Interviewer: Which surface of the target does this antibody Fv cover?

The target is the core of a Like-Sm ribonucleoprotein from Vulcanisaeta: MERPQQPMKTLQKLVGKHVTIRLKNNKVLRGVLVNYDDCMNLIIDEGEELDQKGENVVVKYGRLVIRGTQVLYITSEETMG

The starting Fv is: VH: QVQLQESGPGLVKPSETLSLTCTVSGFSISNSQWHWVRQAPGKGLEWLGVIFSDGVPHYNTPFTSRLTISVDTSKNQFSLKLSSVTAADTAVYYCARMESLALGHWGQGTLVTVSS VL: EIVLTQSPDFQSVTPKEKVTITCRASQSVLEYLHWYQQKPDQSPKLLIKHASTLESGIPSRFSGSGSGTDFTLTINSLEAEDAATYYCQQGVNIRPTFGQGTKLEIK

Predicted structure:
């Protein structure tokens, strides 16, 4: 029952895909993963913050960096399929 | 200390396939993004493509029909093949490693001339 | 595609003077803008990454600044060995692009 942590190879497969990112502060973000760096910082295009239910956009960020230390987990619609 | 070295024929005939190999030493090819960049004589730098350590390539749009990038982890090498070449493909070809989203390690470059 | 436009294309400069080269991106690249020096018949050499971080071994007369779309490379007190072509490059996505280059020559 427990999910593994996000290794670097998993992030490589997510590049170019739509992702949902849950932060340690319980915020939910989504967008397109366009790149990441050696510190697991994520570069997201068309970034949006969703409400806690994950249903409505509450903030539109556009292009942003999510610091790797703030990420609880990351999922992709394609990996959920 | 990471070193990259391009190798391959320096002369290729028009319509044939340009084939180059980059040999990586001092670092495992399994752990990075590996890029090809070229520079026509007197011109600027042109990014061709990248291959990730899992063997997934991404190509610059003008080259998607002609370019193949592959990796051979057993030899610690990655390779480029560019088909149907013309004189416009004459350039110095560089392999490079991306670290922290910057191309920090470059090979010496190899001139490939496309000529009859 | 993110287009990077450098200015100027060419500059002839006197040693010991300050040189400023700019790079403008067609859309935000955040901090992921890098500068390279290329001398004749050599590979590009990374000078500055992430807009302002000087690479190890690069003289402190080189500095970078900017974020988003507008970036500057500065060479304080130019030396003769700094004659080269300089390129900016964005790494914000997996499809990097380069500026057209700025050639510096010494008077």
């Amino acid at each position: 029952m427990e999910r593994p942590q996000q290794p670097m190879k998993t992030l490589q497969k997510l590049v170019g895909k739509h992702v949902t990112i849950r932060l340690k502060n319980n915020k939910v973000l989504r967008g397109v993963l366009v790149n990441y760096d050696d510190c697991m910082n994520l570069i997201i295009d068309e970034g949006e913050e969703l409400d806690q239910k994950g249903e409505n956009v509450v903030v539109k960020y556009g292009r942003l960096v999510i610091r790797g230390t703030q990420v609880l987990y990351i999922t992709s619609e394609e990996t959920m399929g | 200390q990471v070193q990259l070295q391009e190798s391959g024929p320096g002369l290729v005939k028009p319509s044939e396939t340009l084939s180059l190999t980059c040999t990586v030493s001092g670092f495992s090819i399994s752990n990075s993004q590996w890029h090809w960049v070229r520079q026509a004589p007197g011109k600027g730098l042109e990014w061709l493509g990248v291959i990730f350590s899992d063997g997934v390539p991404h190509y610059n749009t003008p080259f998607t029909s002609r370019l193949t990038i592959s990796v051979d982890t057993s030899k610690n090498q990655f390779s480029l093949k560019l088909s149907s070449v013309t004189a416009a493909d004459t350039a110095v070809y560089y392999c490079a490693r991306m670290e922290s989203l910057a191309l920090g390690h470059w090979g010496q470059g190899t001139l490939v001339t496309v000529s009859s | 595609e993110i287009v990077l436009t450098q200015s100027p294309d060419f500059q002839s400069v006197t040693p010991k003077e300050k040189v400023t080269i700019t790079c403008r991106a067609s859309q935000s690249v955040l901090e992921y803008l890098h500068w390279y020096q290329q001398k004749p018949d050599q590979s590009p050499k990374l000078l500055i990454k992430h807009a302002s971080t000087l690479e190890s071994g690069i003289p402190s007369r080189f500095s970078g600044s900017g974020s988003g779309t507008d970036f500057t490379l500065t060479i304080n007190s130019l030396e003769a060995e700094d004659a080269a072509t300089y390129y900016c490059q964005q790494g914000v996505n997996i499809r990097p692009t380069f500026g057209q280059g700025t050639k510096l020559e010494i008077k």

Designer: It covers several strands, adjoining loops and part of a helix. Structures and binding effects alike come from computation, with nothing measured experimentally. Numbering runs sequentially along each chain, without an antibody scheme.

Interviewer: What does the first round, heavy-chain p.Phe52Lys/light-chain p.Leu30Glu, do?

Designer: It is expected to hurt badly. Originally, heavy-chain Phe52 in CDR-H2 rests against target Gln12 and Val15, and light-chain Leu30 in CDR-L1 against target Arg63, Leu64 and Val65. With both hydrophobic side chains swapped for charged ones, the Fv cannot be placed reliably.

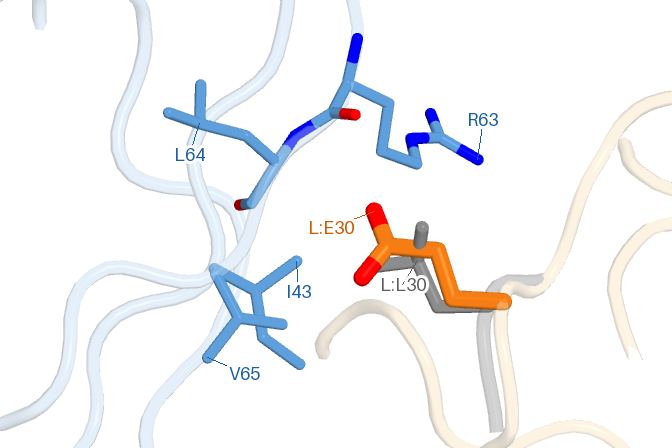
Light-chain p.Leu30Glu is overlaid on the earlier pose, old side chain gray and new orange, with target Ile43, Arg63, Leu64 and Val65 blue. Dashes in these pictures mark polar contacts in a single prediction; a bond that most other predictions lack is treated as absent in the text.

Interviewer: And heavy-chain p.Phe52Lys alone?

Designer: Predicted binding hardly changes. Lysine keeps target Gln12 while losing Val15. That implicates light-chain Glu30, alone or in combination, in the previous result. The start remains the working design.

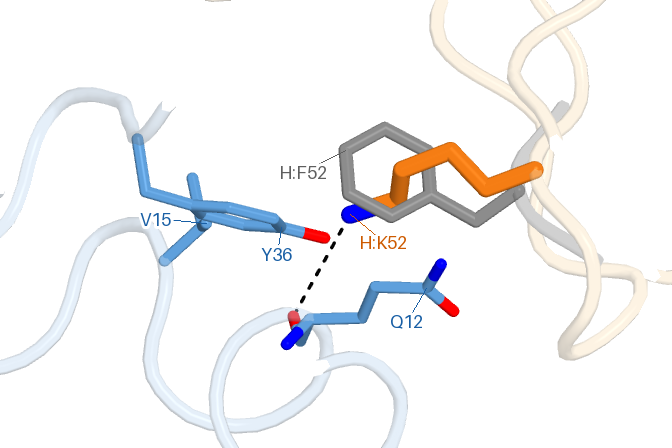
Heavy-chain p.Phe52Lys appears with target Gln12, Val15 and Tyr36.

Interviewer: What about light-chain p.Val92Glu, in CDR-L3?

Designer: It is computed to be strongly unfavorable. Valine touches target Ile43 and Arg63; glutamate yields no dependable pose. Burying a charge beside the isoleucine may cost more than the arginine repays.

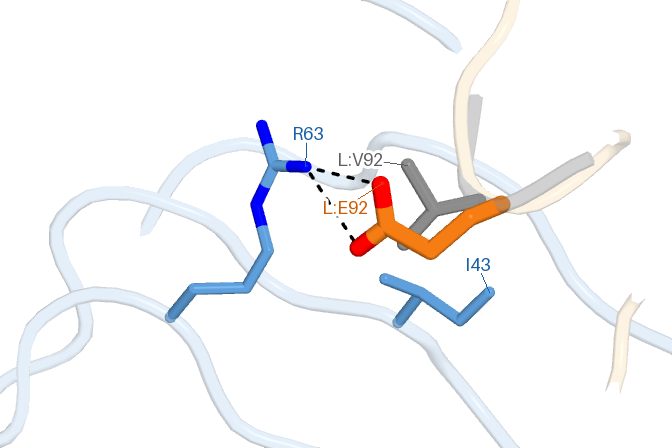
Light-chain p.Val92Glu appears with target Ile43 and Arg63.

Interviewer: And light-chain p.Val92Ser/p.Asn93Phe?

Designer: Those are expected to hurt greatly. Light-chain Asn93 lies against target Val34 and makes a backbone hydrogen bond to Asn35. The variant's placement is uncertain, and either mutation could be responsible.

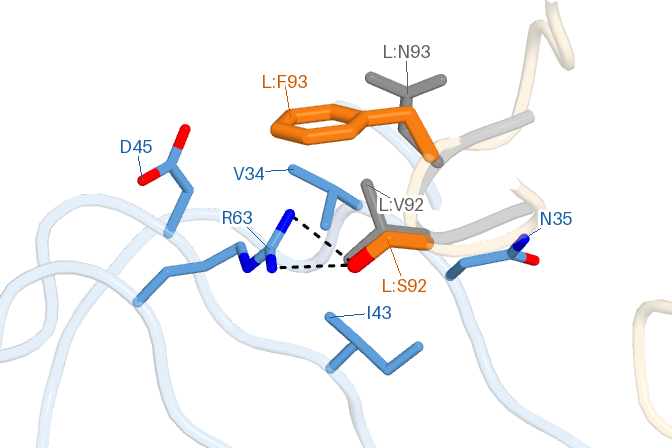
Light-chain p.Val92Ser/p.Asn93Phe appears with target Val34, Asn35, Ile43 and Arg63.

Interviewer: How does heavy-chain p.Ser100Gly/light-chain p.Val92Phe fare?

Designer: The pair is computed to be unfavorable. Glycine removes a CDR-H3 hydroxyl that bonds to target Asp38, and phenylalanine may crowd the valine's site, but no trustworthy pose supports either explanation.

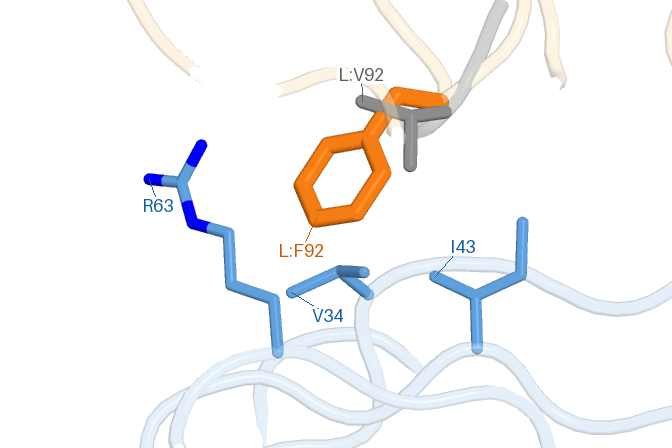
Light-chain p.Val92Phe appears with target Val34, Ile43 and Arg63.

Interviewer: And heavy-chain p.Phe52Gln/p.Leu101Phe?

Designer: This is expected to help, and becomes the working design. Where leucine meets only target Asp37, the broader phenylalanine also covers Asn35, Tyr36, Asn41 and Ile43. Glutamine hydrogen-bonds to target Gln12 and Tyr36. Heavy-chain Gln33 gains a bond to the target's Tyr36 backbone, and heavy-chain Arg97 a salt bridge with target Asp38, although heavy-chain Ser53 and Ser100 each lose a hydrogen bond. This round cannot apportion the credit.

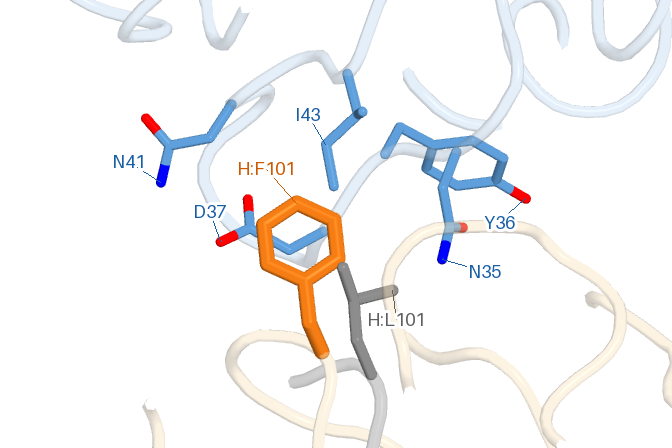
Heavy-chain p.Leu101Phe appears with target Asn35, Tyr36, Asp37, Asn41 and Ile43.

Interviewer: What follows from heavy-chain p.Gly55Asp/light-chain p.Ile94Leu?

Designer: A strongly unfavorable result is computed. Aspartate adds packing against target Gln12. Leucine retains target Val15 and reaches Asn35, but loses isoleucine's backbone-to-backbone hydrogen bond with Val34. That loss may matter, as may giving up glycine's flexibility.

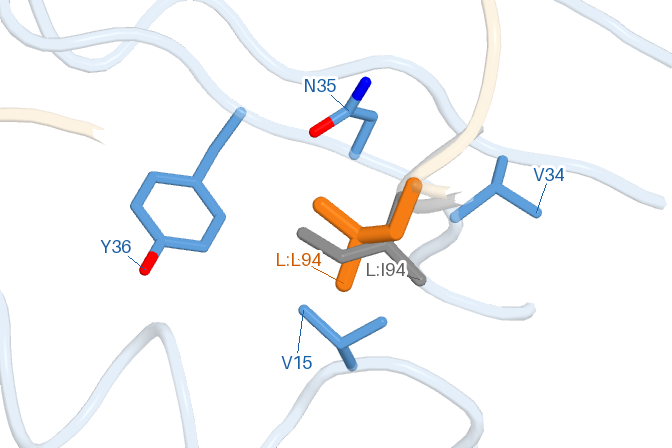
Light-chain p.Ile94Leu appears with target Val15, Val34 and Asn35.

Interviewer: And heavy-chain p.Asn31Ser/p.Phe101Leu?

Designer: That is expected to hurt. The CDR-H1 asparagine only grazes target Met8 and Asp38, and serine makes no lasting contact. Leucine retreats to target Asp37 alone, so losing the ring seems the likelier cause.

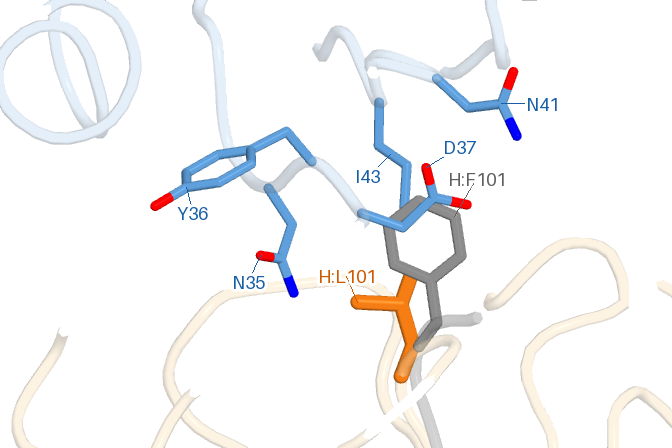
Heavy-chain p.Phe101Leu appears with target Tyr36, Asp37 and Ile43.

Interviewer: What about light-chain p.Asn93Trp/p.Ile94Leu?

Designer: Together they are computed to be highly unfavorable. No reliable pose emerges. Both original residues make backbone bonds to the target strand at Val34 and Asn35, which added bulk or altered branching might disturb.

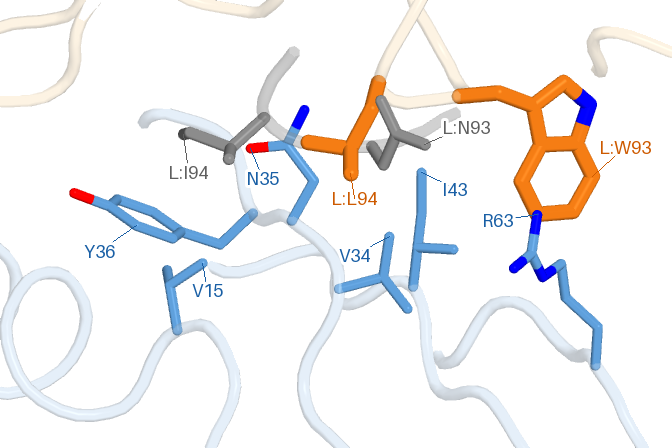
Light-chain p.Asn93Trp/p.Ile94Leu appears with target Val15, Val34 and Asn35.

Interviewer: And heavy-chain p.Phe101Leu/light-chain p.Asn93Gly?

Designer: This round is expected to hurt. Leucine reaches just target Asp37 and Ile43. Glycine keeps the backbone bond to target Asn35 but loses Val34, whose bond with light-chain Ile94 also disappears. Both mutations may contribute.

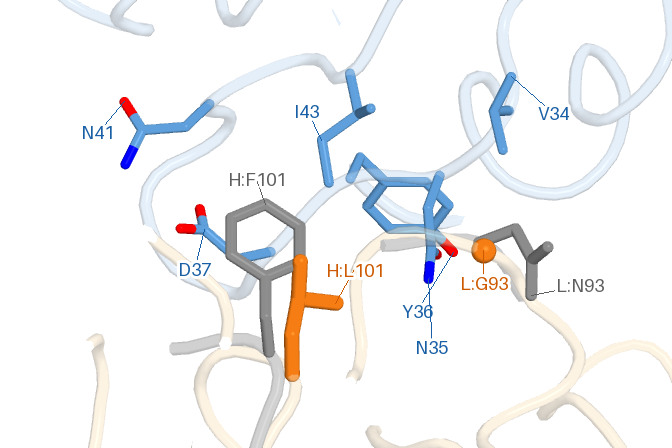
Heavy-chain p.Phe101Leu/light-chain p.Asn93Gly appears with target Val34, Asn35, Asp37 and Ile43.

Interviewer: What does light-chain p.Val92Ser do by itself?

Designer: It is computed to be roughly neutral, and is not kept. Serine trades packing against target Ile43 and Arg63 for a hydrogen bond to that arginine. This casts suspicion on its earlier partner, light-chain Phe93, though the working design has since changed.

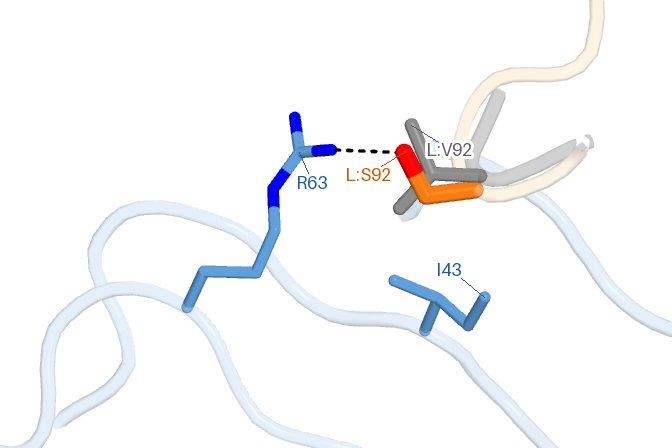
Light-chain p.Val92Ser appears with target Ile43 and Arg63.

Interviewer: And heavy-chain p.Asn31Arg/p.Ser53Gly?

Designer: The pair is computed to be favorable, and both carry forward. Arginine, like asparagine, only brushes target Asp38; glycine skims target Gln12 where serine skims Lys9. These faint contacts do not explain the gain.

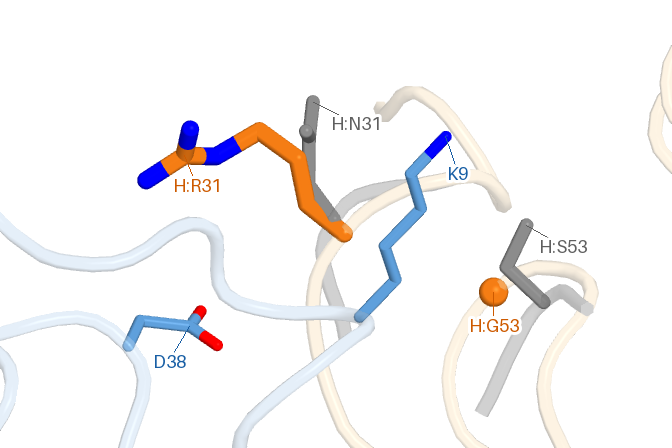
Heavy-chain p.Asn31Arg/p.Ser53Gly appears with target Lys9 and Asp38.

Interviewer: How about light-chain p.Tyr32Val/p.Gly91His?

Designer: Little difference is expected, so the working design stands. Valine keeps tyrosine's contact with target Ile43 but loses Val65. Histidine preserves glycine's backbone bond to target Asn35, an interaction that needs no particular side chain.

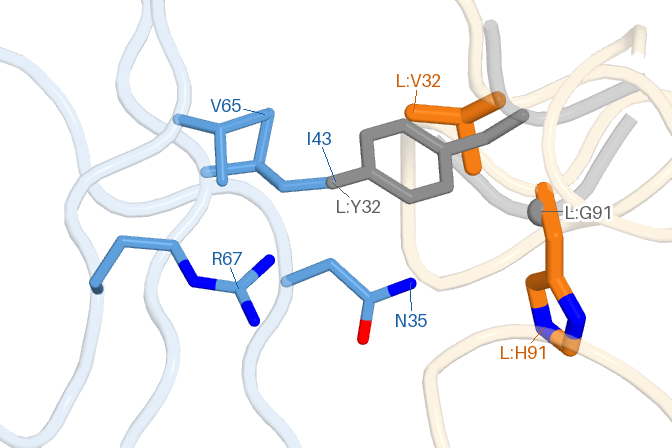
Light-chain p.Tyr32Val/p.Gly91His appears with target Asn35, Ile43 and Val65.

Interviewer: And heavy-chain p.Arg31Trp/p.Phe101Pro?

Designer: They are expected to hurt severely. Tryptophan gains packing against target Met8 and Lys9, but proline touches only Asp37, and heavy-chain Gln33 and Gln52 each lose a contact with target Tyr36. Central losses plausibly outweigh gains at the edge.

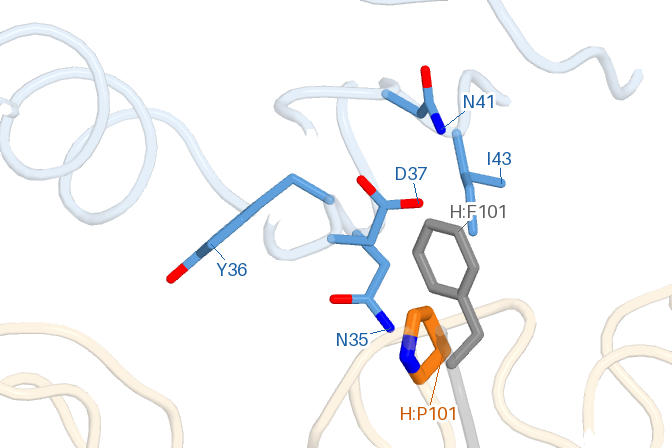
Heavy-chain p.Phe101Pro appears with target Tyr36, Asp37 and Ile43.

Interviewer: What about heavy-chain p.Asp54Ser?

Designer: This mutation is expected to help, and joins the working design. Aspartate scarcely reaches target Lys9, despite their opposite charges. Serine nestles against target Lys9 and Gln12, bonding to the latter through backbone and side chain, and heavy-chain Gly53 adds a backbone bond there. The smaller residue probably lets the loop settle closer.

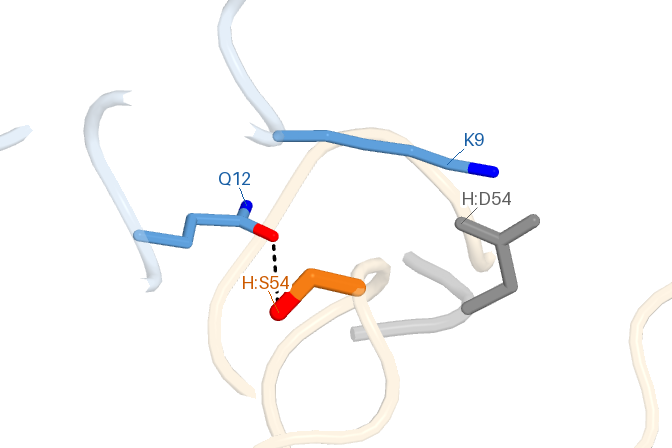
Heavy-chain p.Asp54Ser appears with target Lys9 and Gln12.

Interviewer: And heavy-chain p.Ser32Arg/p.Gly53Tyr?

Designer: The computed effect is very unfavorable. Arginine, replacing a marginal contact, forms a salt bridge with target Asp38, and tyrosine reaches target Met8, Tyr36 and Asp38. Yet heavy-chain positions 52, 53 and 54 each lose an interaction with target Gln12, suggesting that the loop's fit matters more than the additions.

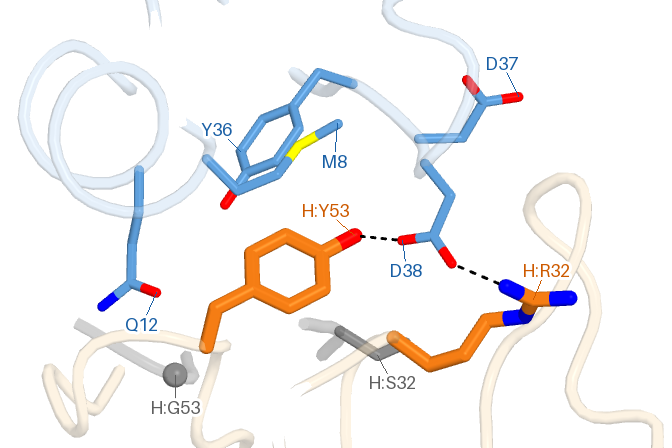
Heavy-chain p.Ser32Arg/p.Gly53Tyr appears with target Met8, Gln12, Tyr36 and Asp38.

Interviewer: What does heavy-chain p.Gln33Met do?

Designer: It is expected to hurt greatly. Methionine still lies against target Tyr36 but cannot reproduce glutamine's hydrogen bonds to that residue's backbone and to Asn35. Heavy-chain Gln52 also loses contacts with target Gln12 and Tyr36, so the amide appears to support a wider network.

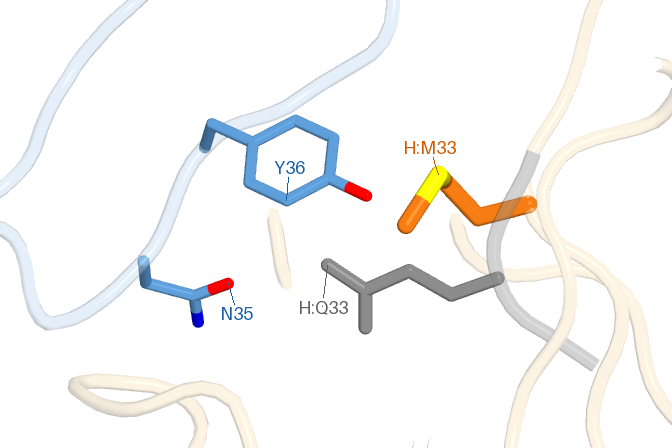
Heavy-chain p.Gln33Met appears with target Asn35 and Tyr36.

Interviewer: Which design ranks highest overall?

Designer: The one carrying heavy-chain p.Asn31Arg/p.Phe52Gln/p.Ser53Gly/p.Asp54Ser/p.Leu101Phe, with the light chain unchanged. Its binding is computed to be far more favorable than the start's, with a confidently predicted interface.

Its sequence is: VH: QVQLQESGPGLVKPSETLSLTCTVSGFSISRSQWHWVRQAPGKGLEWLGVIQGSGVPHYNTPFTSRLTISVDTSKNQFSLKLSSVTAADTAVYYCARMESFALGHWGQGTLVTVSS VL: EIVLTQSPDFQSVTPKEKVTITCRASQSVLEYLHWYQQKPDQSPKLLIKHASTLESGIPSRFSGSGSGTDFTLTINSLEAEDAATYYCQQGVNIRPTFGQGTKLEIK

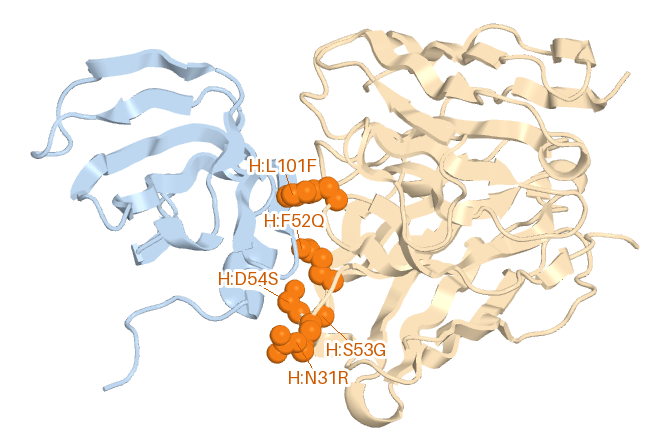
The whole final complex shows the target pale blue, the binder pale orange and side chains differing from the start as orange spheres.

Interviewer: So what does this target want from a binder?

Designer: On the heavy chain, the predictions favor an aromatic ring at 101 over the target's Asn35, Tyr36, Asp37, Asn41 and Ile43, and glutamines at 33 and 52 bonding around target Tyr36. They also favor small heavy-chain residues at 53 and 54 beside target Gln12, with heavy-chain Arg97 pairing with target Asp38.

On the light chain, they favor keeping Leu30 against target Arg63, a small uncharged residue at light-chain 92, and light-chain Asn93 and Ile94 bonded along target Val34 and Asn35.

They argue against glutamate at light-chain 92 and against losing the amide at heavy-chain 33. Less certainly, since those mutations come in pairs, they disfavor acid at light-chain 30, large rings at light-chain 93 or heavy-chain 53, and leucine at light-chain 94.